The target is a bacterial dinitrogenase iron-molybdenum cofactor biosynthesis domain-containing protein.

Target sequence: MKEDLIERYAFGVMADGNTMPDIFSHSDQFLIMEMKNRKDILFEEYRNNPHTEICSTKYAMPTDLGDPVPEEEEQAYKDMVEIFKDCQCVVGNNLGYAPKVVIEEAGIFYVMLNGGKFARDYINGLIEDRAFAGFRD

Starting minibinder: VTLESAKRLRERIERLMRENPNDPIAMAFLNTMLFDVEQIIYFYKERNGGGPRDPETYRILEEIARIRYENLERFIDRFFEPQ

The two are predicted to dock like this:
Amino acid sequence: MKEDLIERYAFGVMADGNTMPDIFSHSDQFLIMEMKNRKDILFEEYRNNPHTEICSTKYAMPTDLGDPVPEEEEQAYKDMVEIFKDCQCVVGNNLGYAPKVVIEEAGIFYVMLNGGKFARDYINGLIEDRAFAGFRD
Amino acid sequence: VTLESAKRLRERIERLMRENPNDPIAMAFLNTMLFDVEQIIYFYKERNGGGPRDPETYRILEEIARIRYENLERFIDRFFEPQ
């Protein structure tokens, strides 16, 4: 008998709760969605990102690997990741090198969309397409 | 983690992409994973080829590459390899 798979996803969204920013770190809030077996939504909630201003600096863009990041900015990325650290997967568009490393150090998988516009479109696709159906019942 | 193990991981990801070409959600995950493993491979090719960065920078980059590699193996198992 297989156990139910319970997973949490975080989607980076603007203040309207659905529009995905071009750069994940520019999210105004995160839409948190807990799913059972990748099809049943158990709950959803929004969590504010109070770090958007600091996280919208030039280092939120891709930069050369290994370049130092200001200490205040690095701390803001860590504080941002703490908001969704209970999630197994985070979904967004572009992600800068520094926040990517912080997400990876937290053991979270980041799904990078190519021009994702609305978080709800991705969520509907996940449910309707039964992604990974051959890998999970 | 080595250049060779990263290349084998890339082959594993590419095989999963060939097996799921019409599953747009799986392909979003796999394209992300492919990008990540290519960054690991690029690092090892540069360092093994005598790249210009100082030794401490390469140590930091290798630590990142190891974390990324270990995470990718776990994520592939979680998302694509049922128990």
């Amino acid at each position: 008998m297989k156990e139910d798979l319970i997973e949490r996803y975080a989607f980076g969204v603007m203040a309207d709760g659905n529009t995905m920013p071009d750069i994940f770190s520019h999210s105004d809030q995160f839409l948190i969605m807990e799913m059972k077996n990748r099809k049943d939504i158990l709950f959803e909630e929004y969590r504010n990102n109070p770090h958007t201003e600091i996280c919208s600096t030039k280092y939120a863009m891709p930069t050369d690997l290994g370049d130092p990041v200001p200490e205040e900015e690095e701390q803001a990325y860590k504080d941002m990741v703490e908001i969704f650290k209970d999630c197994q997967c985070v979904v967004g568009n572009n992600l800068g090198y520094a926040p990517k490393v912080v997400i990876e150090e937290a053991g979270i998988f980041y799904v990078m969309l190519n021009g994702g516009k609305f978080a709800r479109d991705y969520i509907n696709g996940l449910i309707e397409d039964r992604a990974f159906a051959g890998f999970r019942d | 983690v080595t250049l060779e193990s990263a290349k084998r991981l890339r082959e594993r990801i590419e095989r999963l992409m060939r097996e799921n070409p019409n599953d747009p959600i799986a392909m979003a995950f796999l394209n992300t994973m492919l990008f990540d493993v290519e960054q690991i491979i690029y690092f090892y090719k540069e360092r093994n080829g005598g790249g210009p960065r100082d030794p401490e920078t390469y140590r930091i980059l290798e630590e990142i590459a190891r974390i990324r590699y270990e995470n990718l193996e776990r994520f592939i198992d979680r998302f694509f390899e049922p128990q």

All structures and binding changes here are computed predictions, not measurements.

## Design 1: R68H

When R68H is introduced into the starting binder, predicted binding declines sharply. On helix 3, R68 lies against target E104 and forms a salt bridge with it. The shorter, mostly neutral histidine manages only a hydrogen bond to E104, probably covering too little of this surface. The starting binder remains the working design.

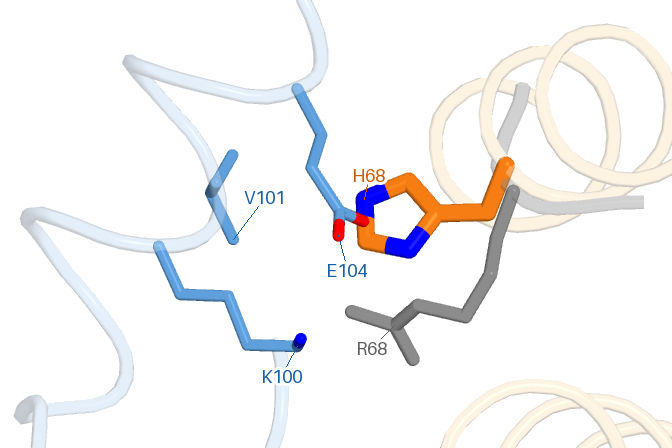
R68H near target K100, V101 and E104, with the old side chain gray, the new one orange and target residues blue. Each close-up shows one of several predicted models, with close polar atoms joined by dashes; some don't hold up in repeat predictions, and the text doesn't count them.

## Design 2: T32V and I64F

If T32V and I64F are tested together, they should come out far behind the working design. T32 on helix 2 touches target F109 and hydrogen-bonds to the M112 backbone, while I64 on helix 3 meets target V101. Valine lacks threonine's hydroxyl and phenylalanine adds bulk, but the variant cannot be placed reliably on the target, so the cause stays open.

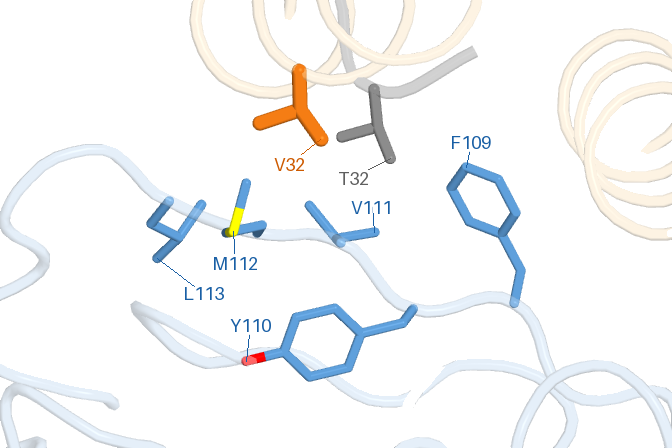
T32V beside target residues F109 through L113.

## Design 3: A28K and F79S

With A28K and F79S applied, binding is predicted to weaken. On helix 2, K28 reaches target L113 and Y122, where alanine made little contact. On helix 3, S79 trades contact with target F109 for hydrogen bonds to E7 and, through its backbone, R38. Binder F29 also leaves F109, so lost hydrophobic cover may be responsible, though neither substitution is isolated.

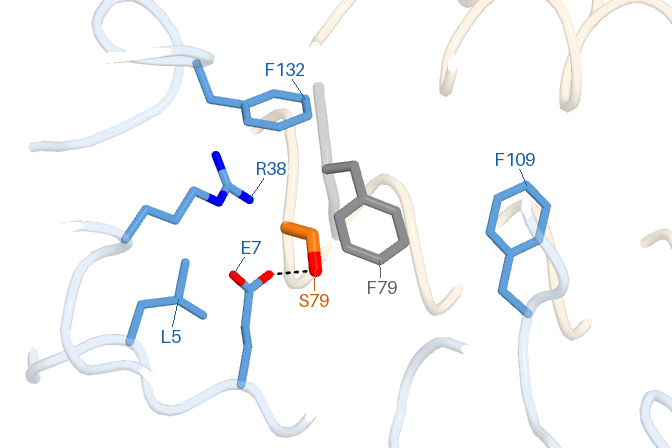
F79S with target E7, R38, F109 and F132.

## Design 4: F75L

When introduced into this binder, F75L severely impairs predicted binding. F75 on helix 3 spans target G107, I108 and F109, whereas leucine reaches only F109. Binder F79 and F80 also lose their contacts with target F109 and F135, respectively. This patch appears to need a broad ring.

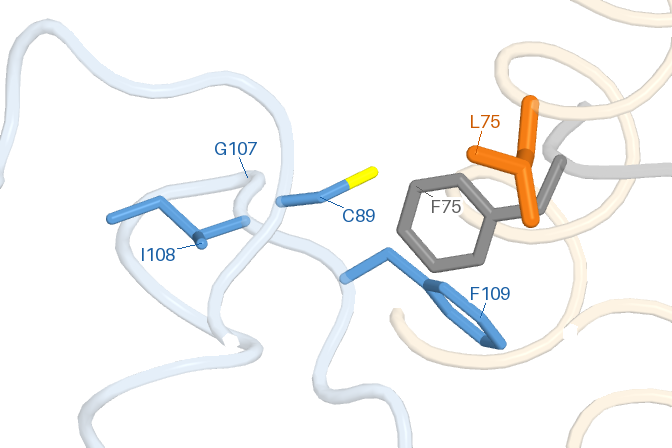
F75L with target C89, G107, I108 and F109.

## Design 5: A28L

When A28L goes into the working design, modelled binding declines. Leucine settles against target V111 and L113, which alanine only grazes. Elsewhere, however, binder N20, A26 and F79 separate from target F135, F132 and F109, respectively. Accommodating the branched side chain may cost more than it gains locally.

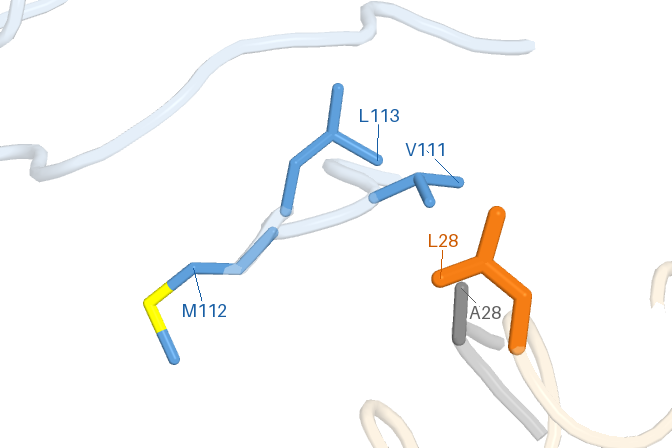
A28L beside target V111, M112 and L113.

## Design 6: R68S and R78K

A design carrying R68S and R78K is expected to fall far behind the working design. Both sit on helix 3. Serine gives up the salt bridge to target E104 and finds no stable partner. R78 pairs with target E7 and contacts R38 and Q88, while lysine instead hydrogen-bonds to the target's G107 backbone. The binder shifts, plausibly because both anchoring points change at once.

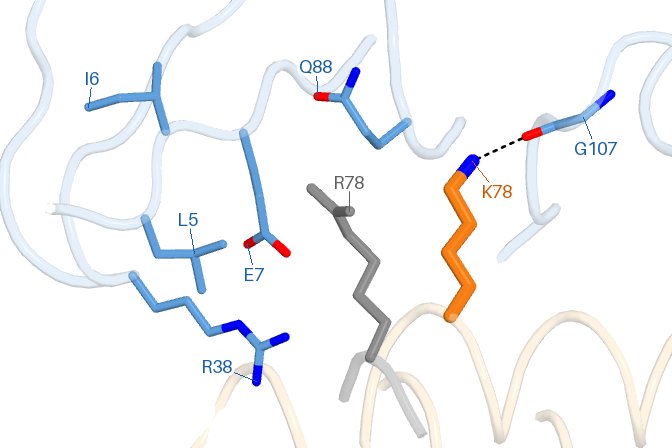
R78K with target E7, R38, Q88 and G107.

## Design 7: F75H and R78D

With F75H and R78D in place, predicted binding is greatly reduced. Like leucine, H75 keeps target F109 but loses G107 and I108. D78 merely brushes target R38, and its negative charge cannot sustain the salt bridge with E7. Either loss could contribute.

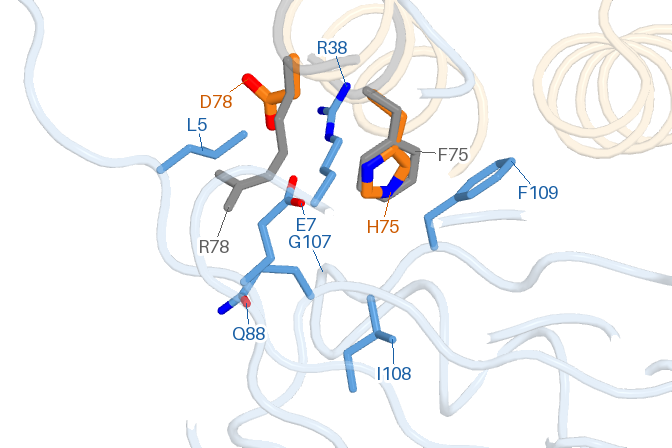
F75H and R78D near target E7, R38 and G107 through F109.

## Design 8: N20T and F75L

Introduced together, N20T and F75L impair predicted binding. In the loop before helix 2, the binder's contact moves from target F135 to G134, and L75 again holds only target F109. The decline is milder than with F75L alone, suggesting that N20T partly compensates in this background.

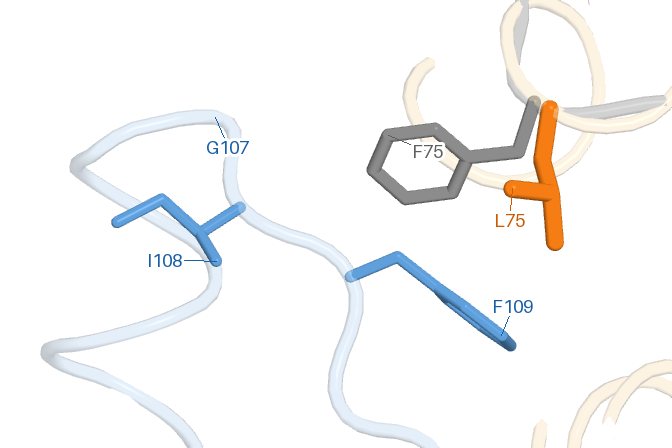
F75L against target G107, I108 and F109.

## Design 9: F80W and P82V

When F80W and P82V are introduced, computed binding holds roughly steady. At the end of helix 3, tryptophan covers target F132 and F135 as phenylalanine does. Binder residue 82, in the tail, hardly reaches the target in either form. The working design is unchanged.

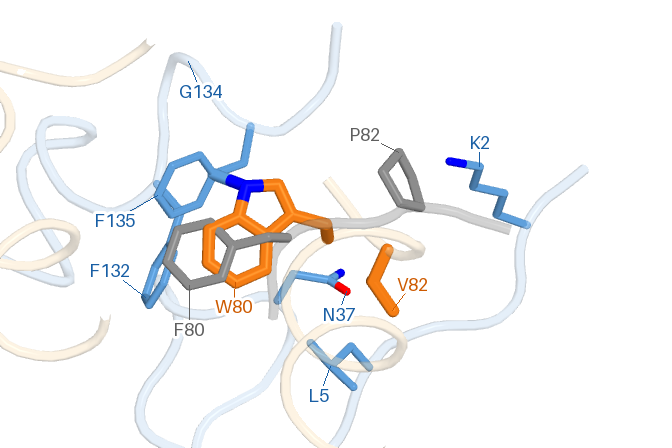
F80W and P82V with target K2, F132 and F135.

## Design 10: R68F

If R68F is tested, it is predicted to come out ahead of the working design. The salt bridge disappears, but the ring stays against target E104 and adds L65, K100 and V101. Binder N71 also gains a hydrogen bond to target E104.

Lysine and glutamate have hydrocarbon stems, which can form a nonpolar surface with neighbouring leucine and valine. Covering that surface seems to matter more than pairing charges, which would also explain the poor showing of the smaller histidine and serine. R68F joins the working design.

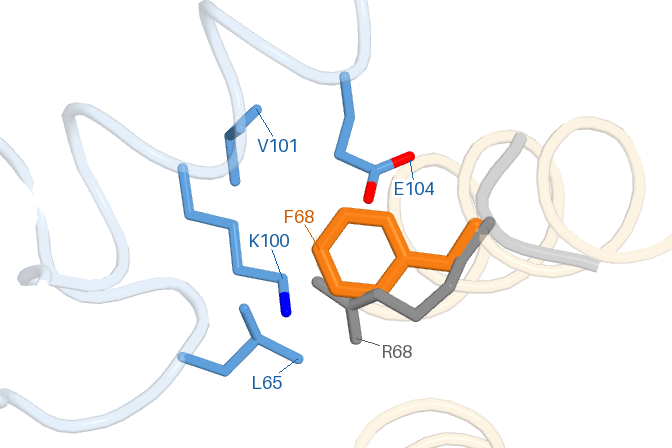
R68F among target L65, K100, V101 and E104.

## Design 11: A26G

With A26G applied, binding is expected to drop. The alanine methyl on helix 2 rests on target F132, which glycine scarcely reaches. Glycine also tends to destabilize helices, so both packing and local structure may suffer.

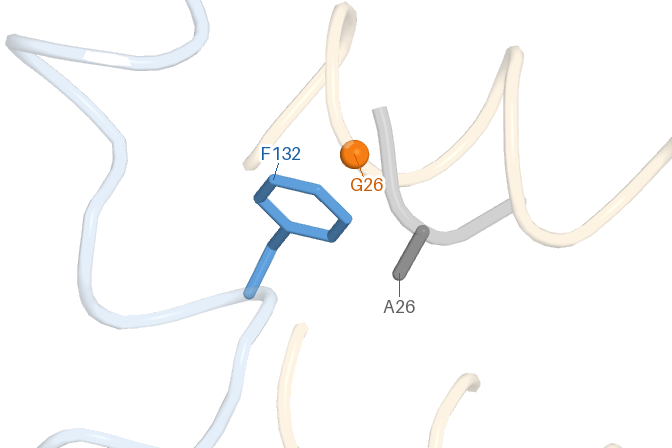
A26G beside target F132.

## Design 12: M33I and F80W

In this binder, M33I and F80W strongly impair modelled binding. I33 on helix 2 still touches target F109, and W80 retains target F132 and F135, but binder A26 and F29 both lose F132. Since F80W is tolerated in design 9, suspicion falls on the β-branched isoleucine, although the backgrounds differ and M33I is not tested alone.

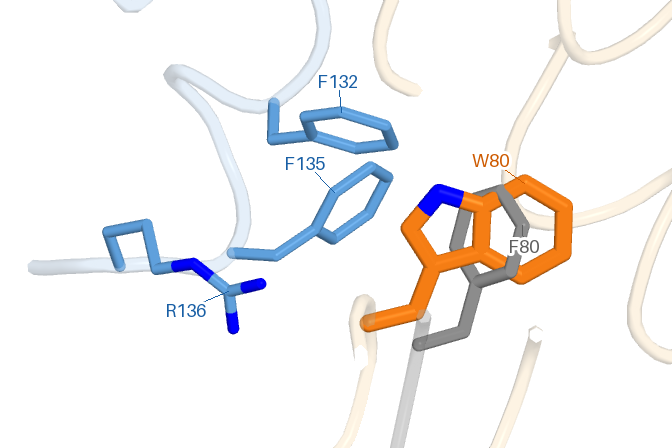
F80W with target F132, F135 and R136.

## Design 13: A26E and I67V

When A26E and I67V enter the working design, predicted binding falls steeply. E26 leaves target F132, and neighbouring binder I25 loses target A131 and F132. On helix 3, V67 keeps target E104 and adds E105. A charge placed at a snug hydrophobic contact is the likelier problem, though the pair cannot establish that.

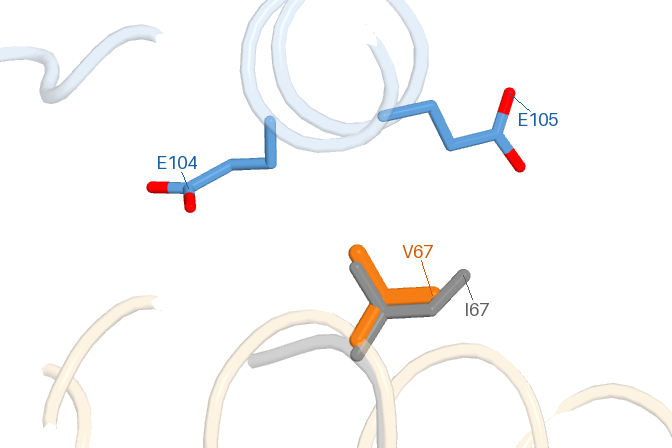
I67V next to target E104 and E105.

## Design 14: P82A

A design with P82A should come out about level with the working design. The tail proline now rests on target F135, and alanine makes no lasting contact, so that interaction appears dispensable. The proline stays.

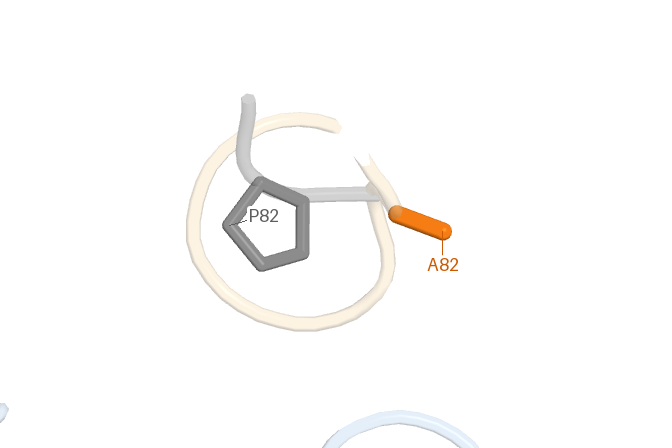
P82A, with the old binder laid onto the new pose and no target residue close enough to draw.

## Design 15: N20F and F75Y

With N20F and F75Y applied, predicted binding is enhanced. F20 keeps the loop's contact with target F135, now as an aromatic partner. Y75 preserves the span across target G107, I108 and F109, while also leaning on E104 and hydrogen-bonding to both E104 and the I108 backbone. Unlike leucine or histidine, tyrosine retains the six-membered ring while adding a polar group. Either substitution could supply the gain, and both are carried forward.

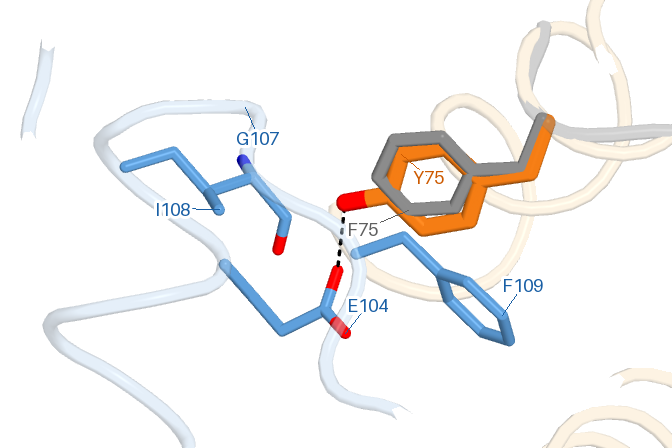
F75Y with target E104, G107, I108 and F109.

## Design 16: D23S and A28D

When added to this binder, D23S and A28D improve predicted binding. Loop residue D23 hydrogen-bonds to the target's F132 backbone but sits near the like-charged D129. Serine bonds to D129 instead, presumably relieving repulsion, and the binder's I25 backbone does so too. D28 lies against target L113 and Y122 and makes a hydrogen bond to Y122 that neither lysine nor leucine provides. The contributions cannot be separated, and both substitutions are kept.

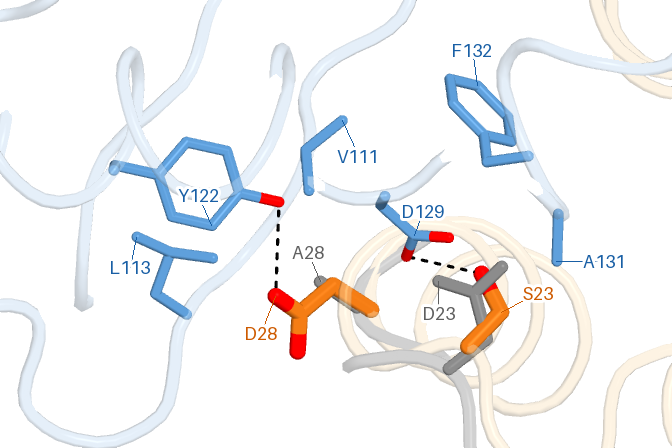
A28D and D23S with target L113, Y122, D129 and F132.

## Design 17: I60F and F80N

When I60F and F80N are introduced on helix 3, computed binding declines sharply. I60 has no consistent partner, whereas F60 meets target E104 and R136 with the binder docked differently. N80 gives up target F132. Losing one aromatic anchor while adding another elsewhere may encourage this rearrangement, and neither substitution is kept.

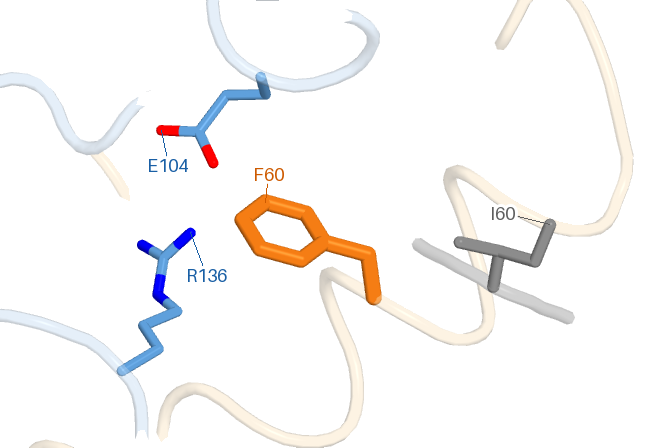
I60F near target E104 and R136, with the old binder laid onto the new pose.

## What the predictions favor

The best binder is design 16, carrying N20F, D23S, A28D, R68F and F75Y. It is predicted to bind far better than the start, with a confidently modelled interface.

Final sequence: VTLESAKRLRERIERLMREFPNSPIAMDFLNTMLFDVEQIIYFYKERNGGGPRDPETYRILEEIARIFYENLERYIDRFFEPQ

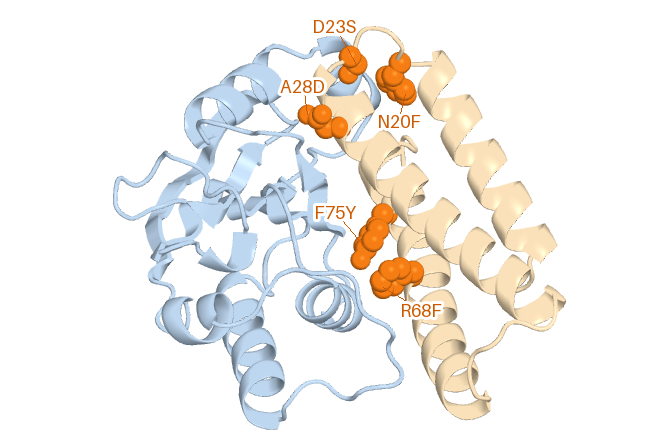
The final complex, with the target pale blue, the binder pale orange and side chains that differ from the start as orange spheres.

The predictions favor continuous hydrophobic cover of target F109 and F132. Binder F29, T32, M33, Y75 and F79 surround the former, while I25, A26, F29 and F80 meet the latter. On the binder, position 26 does best with a small alanine, 68 with a large nonpolar ring across target K100, V101 and E104, and 75 with phenylalanine or tyrosine. F20 offers further aromatic contact with target F135, though its benefit is not separated from that of Y75.

Around this core, they favor polar groups with matching partners. Binder S23 and D28, supported as a pair, hydrogen-bond to target D129 and Y122, while binder D36 and R53 retain salt bridges to target K100 and D64.

They argue against smaller side chains at binder positions 68 and 75, glycine at 26 and leucine at 28. Paired substitutions also suggest caution with a charge at 26, β-branching at 33, small polar residues at 79 or 80, and replacing R78. A new local contact is best judged alongside what happens to the rest of the interface, especially around target F109 and F132.